# Designing a minibinder for steroid delta-isomerase

The target is steroid delta-isomerase from Xanthobacteraceae.

Target sequence: MTHSEGTDVTLTREQMLRHAEAWIAAWNRRDVEAVLSAFADNARFRSPFALQVTGRAALEGRPAIEAYWRQALARIERLEFRLLAAICDEPGQRMVVHYEATLGDTTRRACEIFVFRGGLKIEAEALYGDTAALPAGG

Starting binder: GYRDILKSERFKKYIKLLNEIEDELEKNEDSMDEELYSFLKEIFTSIQGKIYALAFLVWRLGDKESAEALEKAMDETEEILKEILEILKASN

A model of the two together, with the target as the first chain:
């Protein structure tokens, strides 16, 4: 009997779109468990920020990703994400979530790229844009 | 400003220590006592995640509180990391 950890599943475009909405909603609720639930055990989280600062492109494994996000959330007093678009590559099992992220009093546009295998995220990459024109709080 | 901590020699040295431990964990994954390896990796992963998160917040927010939290976290963990590294190197 094959274990159903998502290795035998591919996501449809509709499932990816729902995933993008759920991901935004989970962050807005500060529900790290919901955000992490879609990750494979050996997932990687990539960030150009991390590369510039540490010389390493990725955090390896779900425990490292969890530690990172819980610590960041513990110090962010105001968090609001707003979905702008989701762009799906169903044959490639990957997507881009384009969103606005307000942390504290600044808003930045961002993209998160997800790569799926077996229905689970094996890689997520955060790309951060320039600050939006208006201050947070409007 | 407060973001300058990310360019400091102290921070760069600390990050180099983290990177060295990560490399040693990779070398020891299959050659070390499993319980000891898992214990060291768990501690390292917790510290790495915290430091990366605080560094991100310093960059993203650029405020005094984030910079002070990062310095405090480095102060509290540097000796633990050095001990982890020594154990990993002794197991090569």
């Amino acid at each position: 009997m094959t274990h159903s950890e998502g290795t035998d599943v591919t996501l449809t475009r509709e499932q990816m779109l729902r995933h993008a909405e759920a991901w935004i909603a989970a962050w807005n609720r500060r529900d790290v468990e919901a955000v992490l639930s879609a990750f494979a055990d050996n997932a990687r989280f990539r960030s150009p920020f991390a590369l510039q600062v540490t010389g390493r492109a990725a955090l390896e494994g779900r425990p490292a990703i969890e530690a990172y996000w819980r610590q960041a959330l513990a110090r962010i007093e105001r968090l609001e994400f707003r979905l702008l678009a989701a762009i799906c590559d169903e044959p490639g099992q990957r997507m881009v979530v384009h969103y606005e992220a307000t942390l504290g009093d600044t808003t930045r546009r961002a993209c998160e790229i997800f790569v799926f295998r077996g229905g689970l995220k094996i890689e997520a990459e955060a790309l951060y844009g320039d600050t939006a024109a208006l201050p947070a709080g409007g | 400003g407060y973001r300058d901590i990310l360019k400091s020699e102290r921070f760069k040295k600390y990050i180099k220590l983290l990177n060295e431990i990560e490399d040693e964990l990779e070398k020891n994954e299959d050659s070390m006592d499993e319980e000891l390896y898992s214990f060291l990796k768990e501690i390292f992963t917790s510290i790495q995640g915290k430091i990366y998160a605080l560094a991100f917040l310093v960059w993203r927010l650029g405020d005094k509180e984030s910079a002070e939290a990062l310095e405090k976290a480095m102060d509290e963990t540097e000796e633990i990391l050095k001990e982890i590294l020594e154990i990993l190197k002794a197991s090569n």

Every structure and outcome here is a computed prediction, untested by experiment.

## Round 1

Is the binder likely to gain or lose affinity with N to Y at position 19 and L to K at position 54? N19, in helix 2, hydrogen-bonds to the target's T54 backbone and R56. L54, in helix 3, rests against target R75.

It is likely to lose a great deal, and no reliable pose emerges. Lost hydrogen bonds or a lysine repelling R75 could be responsible. The starting binder remains the parent, the best design so far, on which the next round builds.

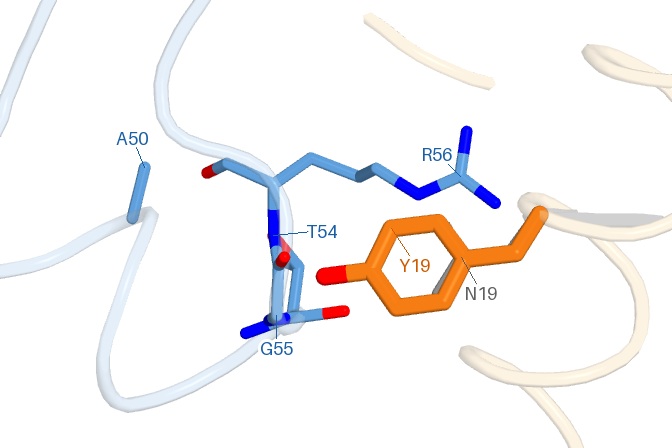
N to Y at position 19, overlaid on the parent's pose, with the old side chain gray, the new one orange, and target T54 and R56 blue. Throughout, dashed lines are the polar contacts of just the one model drawn; the text counts only contacts that most of the models share.

## Round 2

Do E to D at position 22 and A to L at position 53 raise predicted affinity? E22, in helix 2, forms a salt bridge with target R56, while A53, in helix 3, sits against target Y68, Q71 and A72.

No, predicted affinity falls sharply, and the binder's placement becomes uncertain. Leucine may crowd a tight space, and the shorter aspartate may struggle to reach R56.

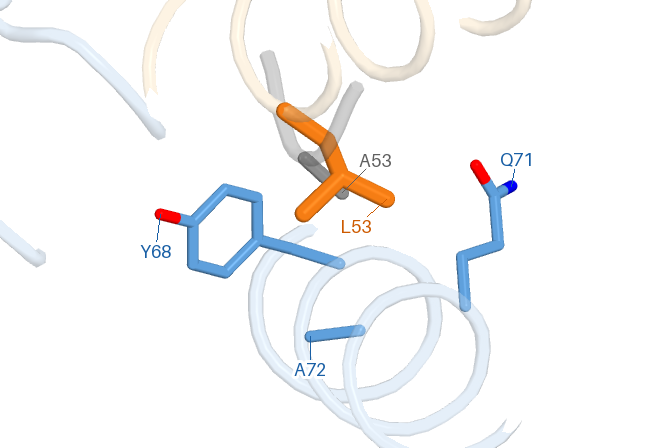
A to L at position 53, with target Y68, Q71 and A72.

## Round 3

Do E to Q at position 22 and R to E at position 60 cost any predicted binding? E22 pairs with target R56. R60, in helix 3, hydrogen-bonds to target A101 and T106 and touches L103 and the similarly charged R108.

Yes, much of the predicted binding is lost. Q22 touches R56 without a salt bridge. The binder's E60 gains a salt bridge to R108 but loses arginine's hydrogen bonds. The new charge pair apparently cannot offset these losses.

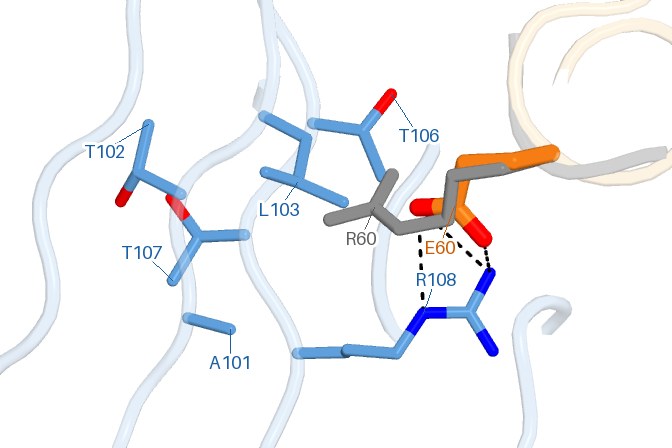
R to E at position 60, with target A101, L103, T106 and R108.

## Round 4

What happens with E to K at position 22 alone, replacing the salt-bridge partner of target R56?

Predicted binding decreases steeply, leaving no dependable pose. Lysine probably turns attraction to R56 into repulsion.

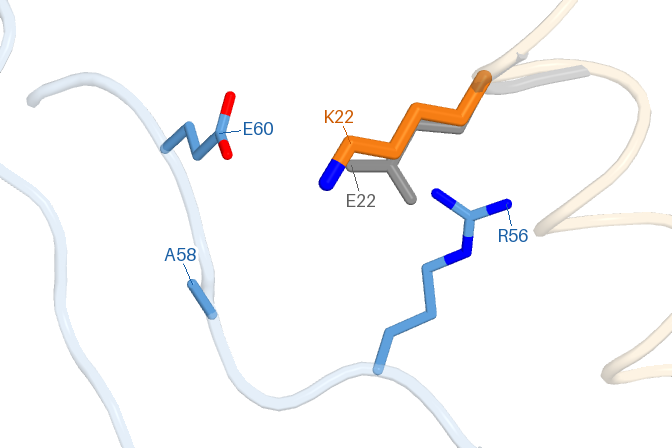
E to K at position 22, with target R56, A58 and E60.

## Round 5

Stronger, weaker or unchanged: where do F to S at position 56 and L to V at position 61 leave the binder? In helix 3, F56 nestles among target F49, Y68, L103 and Y128, and L61 also touches L103.

The prediction is a far weaker binder with no settled placement. Small, polar serine probably cannot fill this largely aromatic patch, though the valine may contribute.

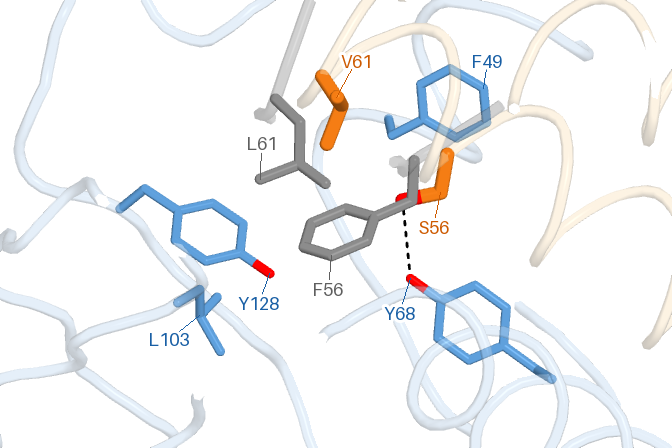
F to S at position 56 and L to V at position 61, with target F49, Y68, L103 and Y128.

## Round 6

Could F to I at position 56 alone weaken the interaction, given the ring's contacts with target F49, Y68, L103 and Y128?

Yes, it is predicted to weaken it greatly, and the pose is unreliable. Isoleucine is also hydrophobic, so the ring's size and flat shape seem to matter.

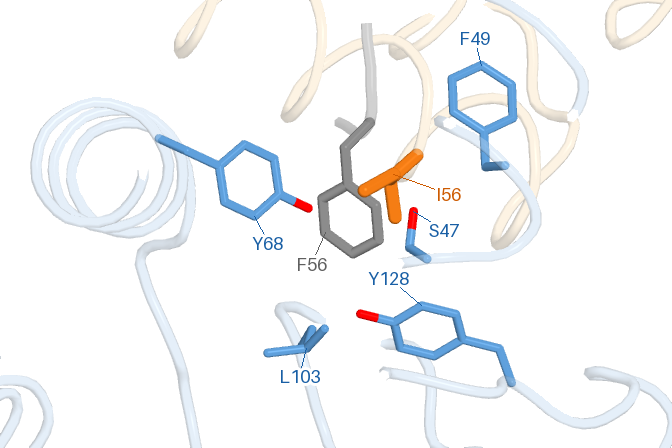
F to I at position 56, with target F49, Y68, L103 and Y128.

## Round 7

Is T to G at position 45 likely to gain or lose affinity? T45, in helix 3, lies against target P63 and A64.

It is likely to gain, and this variant becomes the parent. G45 only grazes those residues, but binder E42 now meets P63, and binder Y52 hydrogen-bonds to target T54. Although glycine usually destabilizes helices, removing the side chain may let this one seat better.

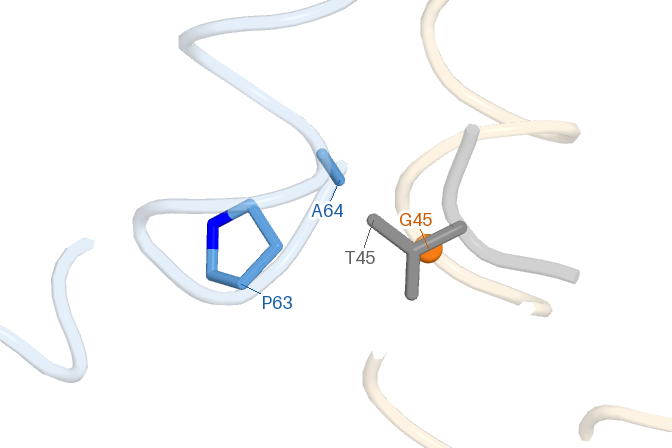
T to G at position 45, with target P63 and A64.

## Round 8

Do S to E at position 46 and A to G at position 53 improve predicted affinity? S46, in helix 3, skims target P63 and A67, while A53 contacts target Y68, Q71 and A72.

Yes, predicted affinity improves, and both substitutions carry forward. Neither new residue makes much contact, but the interface shifts. Binder K41 forms a salt bridge with target E60, and binder R60 hydrogen-bonds to the target's L103 backbone. Binder F56 trades target L103 and Y128 for A72. Less bulk at position 53 may help, consistent with round 2, but neither substitution is tested alone.

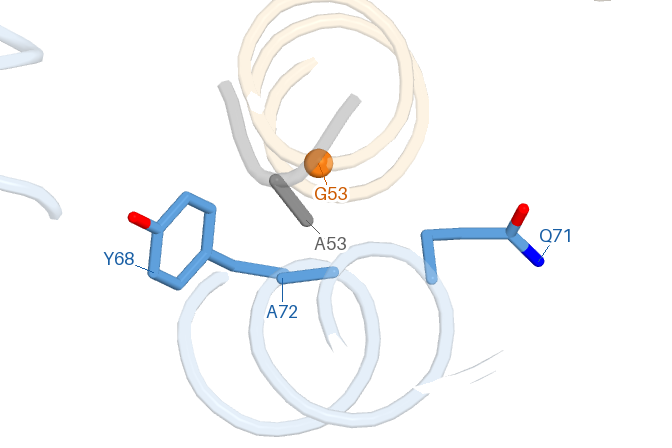
A to G at position 53, with target Y68, Q71 and A72.

## Round 9

Is there a cost to combining E to W at position 22, A to W at position 55 and F to Q at position 56? E22 pairs with target R56. In helix 3, A55 touches target F49, and F56 touches both F49 and A72.

Yes, predicted binding drops heavily. W22 leans on R56, W55 reaches target F49 and V53, and Q56 hydrogen-bonds to target Y68. Binder E26 picks up a salt bridge to R56. These contacts may not repay the loss of E22's charge and F56's ring.

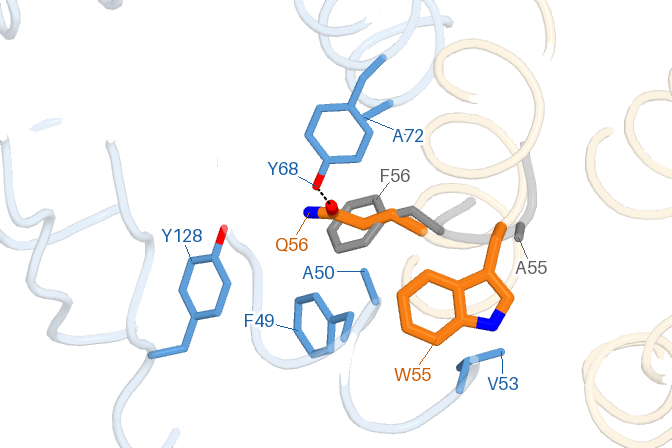
F to Q at position 56 and A to W at position 55, with target F49, V53, Y68 and A72.

## Round 10

What happens to binding with E to W at position 22 and E to M at position 46? E22 bridges to target R56, while E46 brushes target P63, A64 and A67.

Modelled binding decreases greatly, with no trustworthy pose. The missing E22 salt bridge is a plausible cause, since every variant replacing E22 has fared badly, but methionine may share the blame.

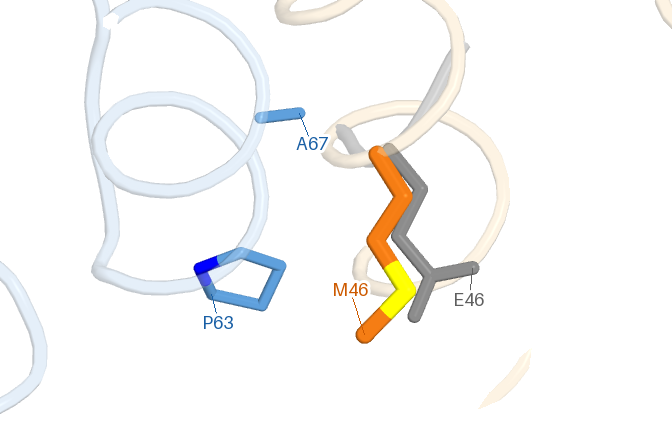
E to M at position 46, overlaid on the parent's pose, with target P63 and A67.

## Round 11

Do G to Y at position 49 and L to Y at position 61 make a stronger binder, a weaker one or no change? G49, in helix 3, lightly contacts target A64, A67 and Y68. L61 now rests on target R75.

They make a much weaker predicted binder that cannot be placed reliably. Position 49 faces a target helix and probably lacks room for a ring, though either tyrosine could be at fault.

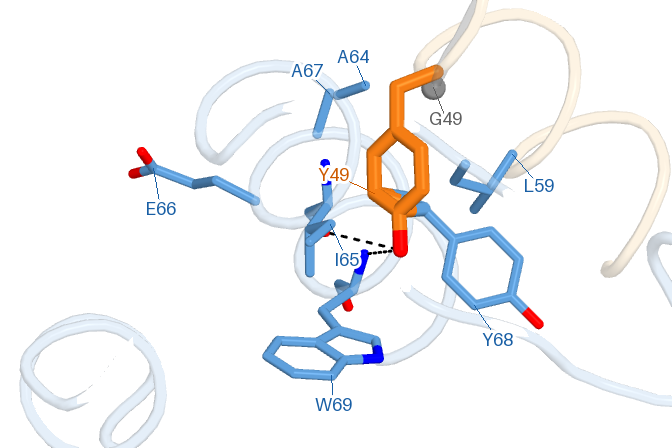
G to Y at position 49, with target L59, A64, A67 and Y68.

## Round 12

Could L to F at position 61, where leucine lies against target R75, weaken the interaction?

That is unlikely: predicted binding stays similar, and the parent is kept. F61 still meets R75, so the site appears to accept a ring. This points toward position 49 as the trouble in round 11.

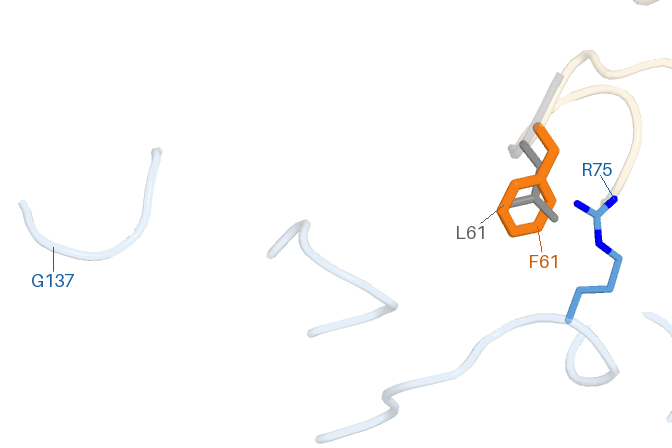
L to F at position 61, with target R75 and G137.

## Round 13

Is affinity likely to rise or fall with W to S at position 59 and R to Q at position 60? W59, in helix 3, touches target F49. R60 contacts target I76 and L103 and hydrogen-bonds to the latter's backbone.

Likely neither: predicted affinity holds, and the parent stays. S59 still touches F49, and Q60 hydrogen-bonds to target R108 instead. Neither large side chain seems essential.

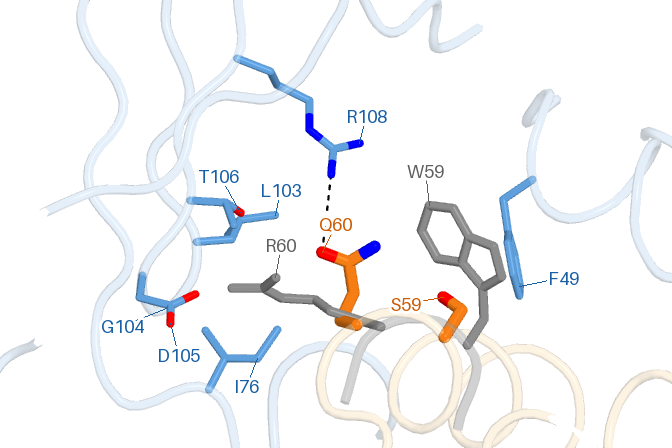
R to Q at position 60 and W to S at position 59, with target F49, I76, L103 and R108.

## Round 14

Do Y to F at position 52 and R to I at position 60 bring a predicted gain in affinity? Y52, in helix 3, contacts target A50, T54, L59 and Y68 and hydrogen-bonds to T54. R60 engages target I76 and L103.

No, predicted affinity is about the same, and neither is kept. F52 retains T54, L59 and Y68, while I60 touches L103. Both positions lose their hydrogen bonds, suggesting that nonpolar contact can suffice.

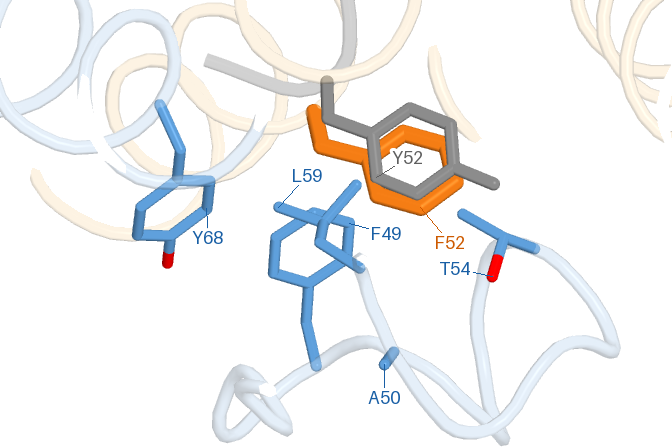
Y to F at position 52, with target A50, T54, L59 and Y68.

## Round 15

Do Y to L at position 52, L to N at position 54 and I to E at position 80 cost anything? Y52 sits among target A50, T54, L59 and Y68, and L54 touches target Q71. I80, in helix 4, has no steady target contact.

No, predicted binding improves, and all three enter the parent. L52 keeps T54, L59 and Y68 without tyrosine's hydrogen bond, N54 hydrogen-bonds to Q71, and binder I15 gains target V53. A compact hydrophobe and an amide partner for Q71 may fit better, but no substitution can be credited alone. E80 makes no steady contact either, so contacts do not explain any part it plays.

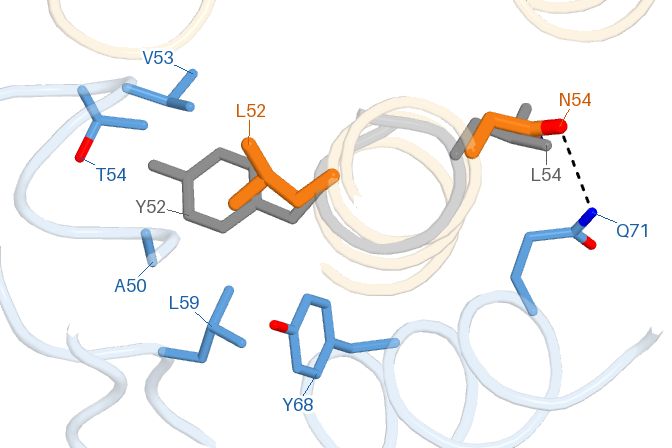
Y to L at position 52 and L to N at position 54, with target T54, L59, Y68 and Q71.

## Round 16

What follows from F to L at position 11 and L to N at position 52? F11, in helix 2, rests on target V53, and L52 on target T54, L59 and Y68.

Predicted binding decreases, so the parent stands. L11 scarcely reaches V53, and N52 keeps only Y68. Reduced hydrophobic contact at either site could explain it.

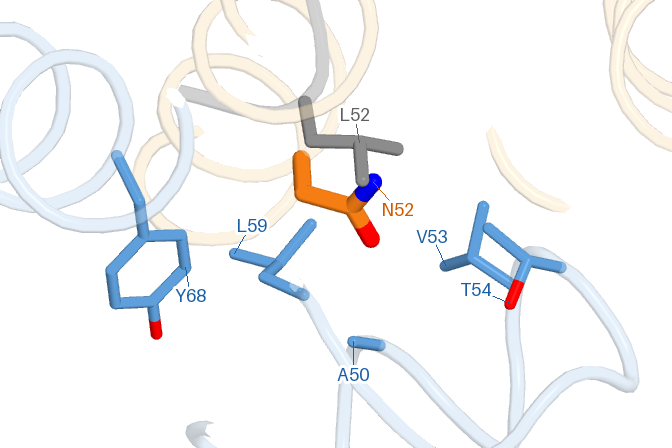
L to N at position 52, with target T54, L59 and Y68.

## Round 17

Stronger, weaker or unchanged: which describes F to L at position 11, G to P at position 49 and A to L at position 55? F11 touches target V53, G49 grazes target A64, A67 and Y68, and A55 meets target F49.

The binder is predicted to be far weaker. L11 nearly loses V53, although P49 presses on target L59, A64, A67 and Y68, and L55 reaches F49 and V53. Binder K41, E42 and Q48 lose contacts, suggesting that proline distorts or displaces helix 3, though its effect is not isolated.

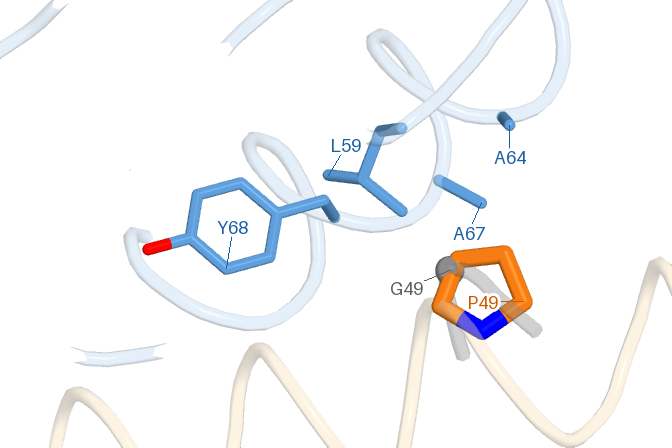
G to P at position 49, with target L59, A64, A67 and Y68.

## The final design

The best design comes from round 15 and is predicted to bind far better than the start, with a confidently modelled interface. It carries T to G at position 45, S to E at position 46, Y to L at position 52, A to G at position 53, L to N at position 54 and I to E at position 80.

Final binder: GYRDILKSERFKKYIKLLNEIEDELEKNEDSMDEELYSFLKEIFGEIQGKILGNAFLVWRLGDKESAEALEKAMDETEEELKEILEILKASN

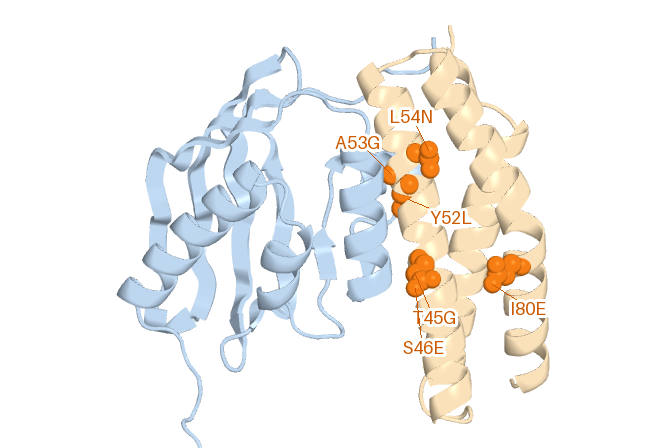
The final complex, with the target pale blue, the binder pale orange and side chains that differ from the start as orange spheres.

## What does this target want from a binder?

The predictions favor an acidic partner for target R56, supplied by binder E22 alongside D23, and an aromatic ring at binder position 56 beside target F49. They also favor a hydrophobic residue at position 52 against target T54, L59 and Y68, and glycines at positions 45, 49 and 53, where helix 3 faces the target's helix.

In the best model, binder F11 and I15 cover target V53, while binder N19 and N54 hydrogen-bond to target T54 and Q71, respectively. Salt bridges join binder K41 to target E60, and binder D63 and E65 to target R75. Binder positions 59 to 61 tolerate some variety.

The clearest things to avoid are a positive charge at position 22 and loss of the ring at 56. Combined substitutions also argue against bulk at 49, 53 or 55, proline within helix 3, and a small polar residue at 52.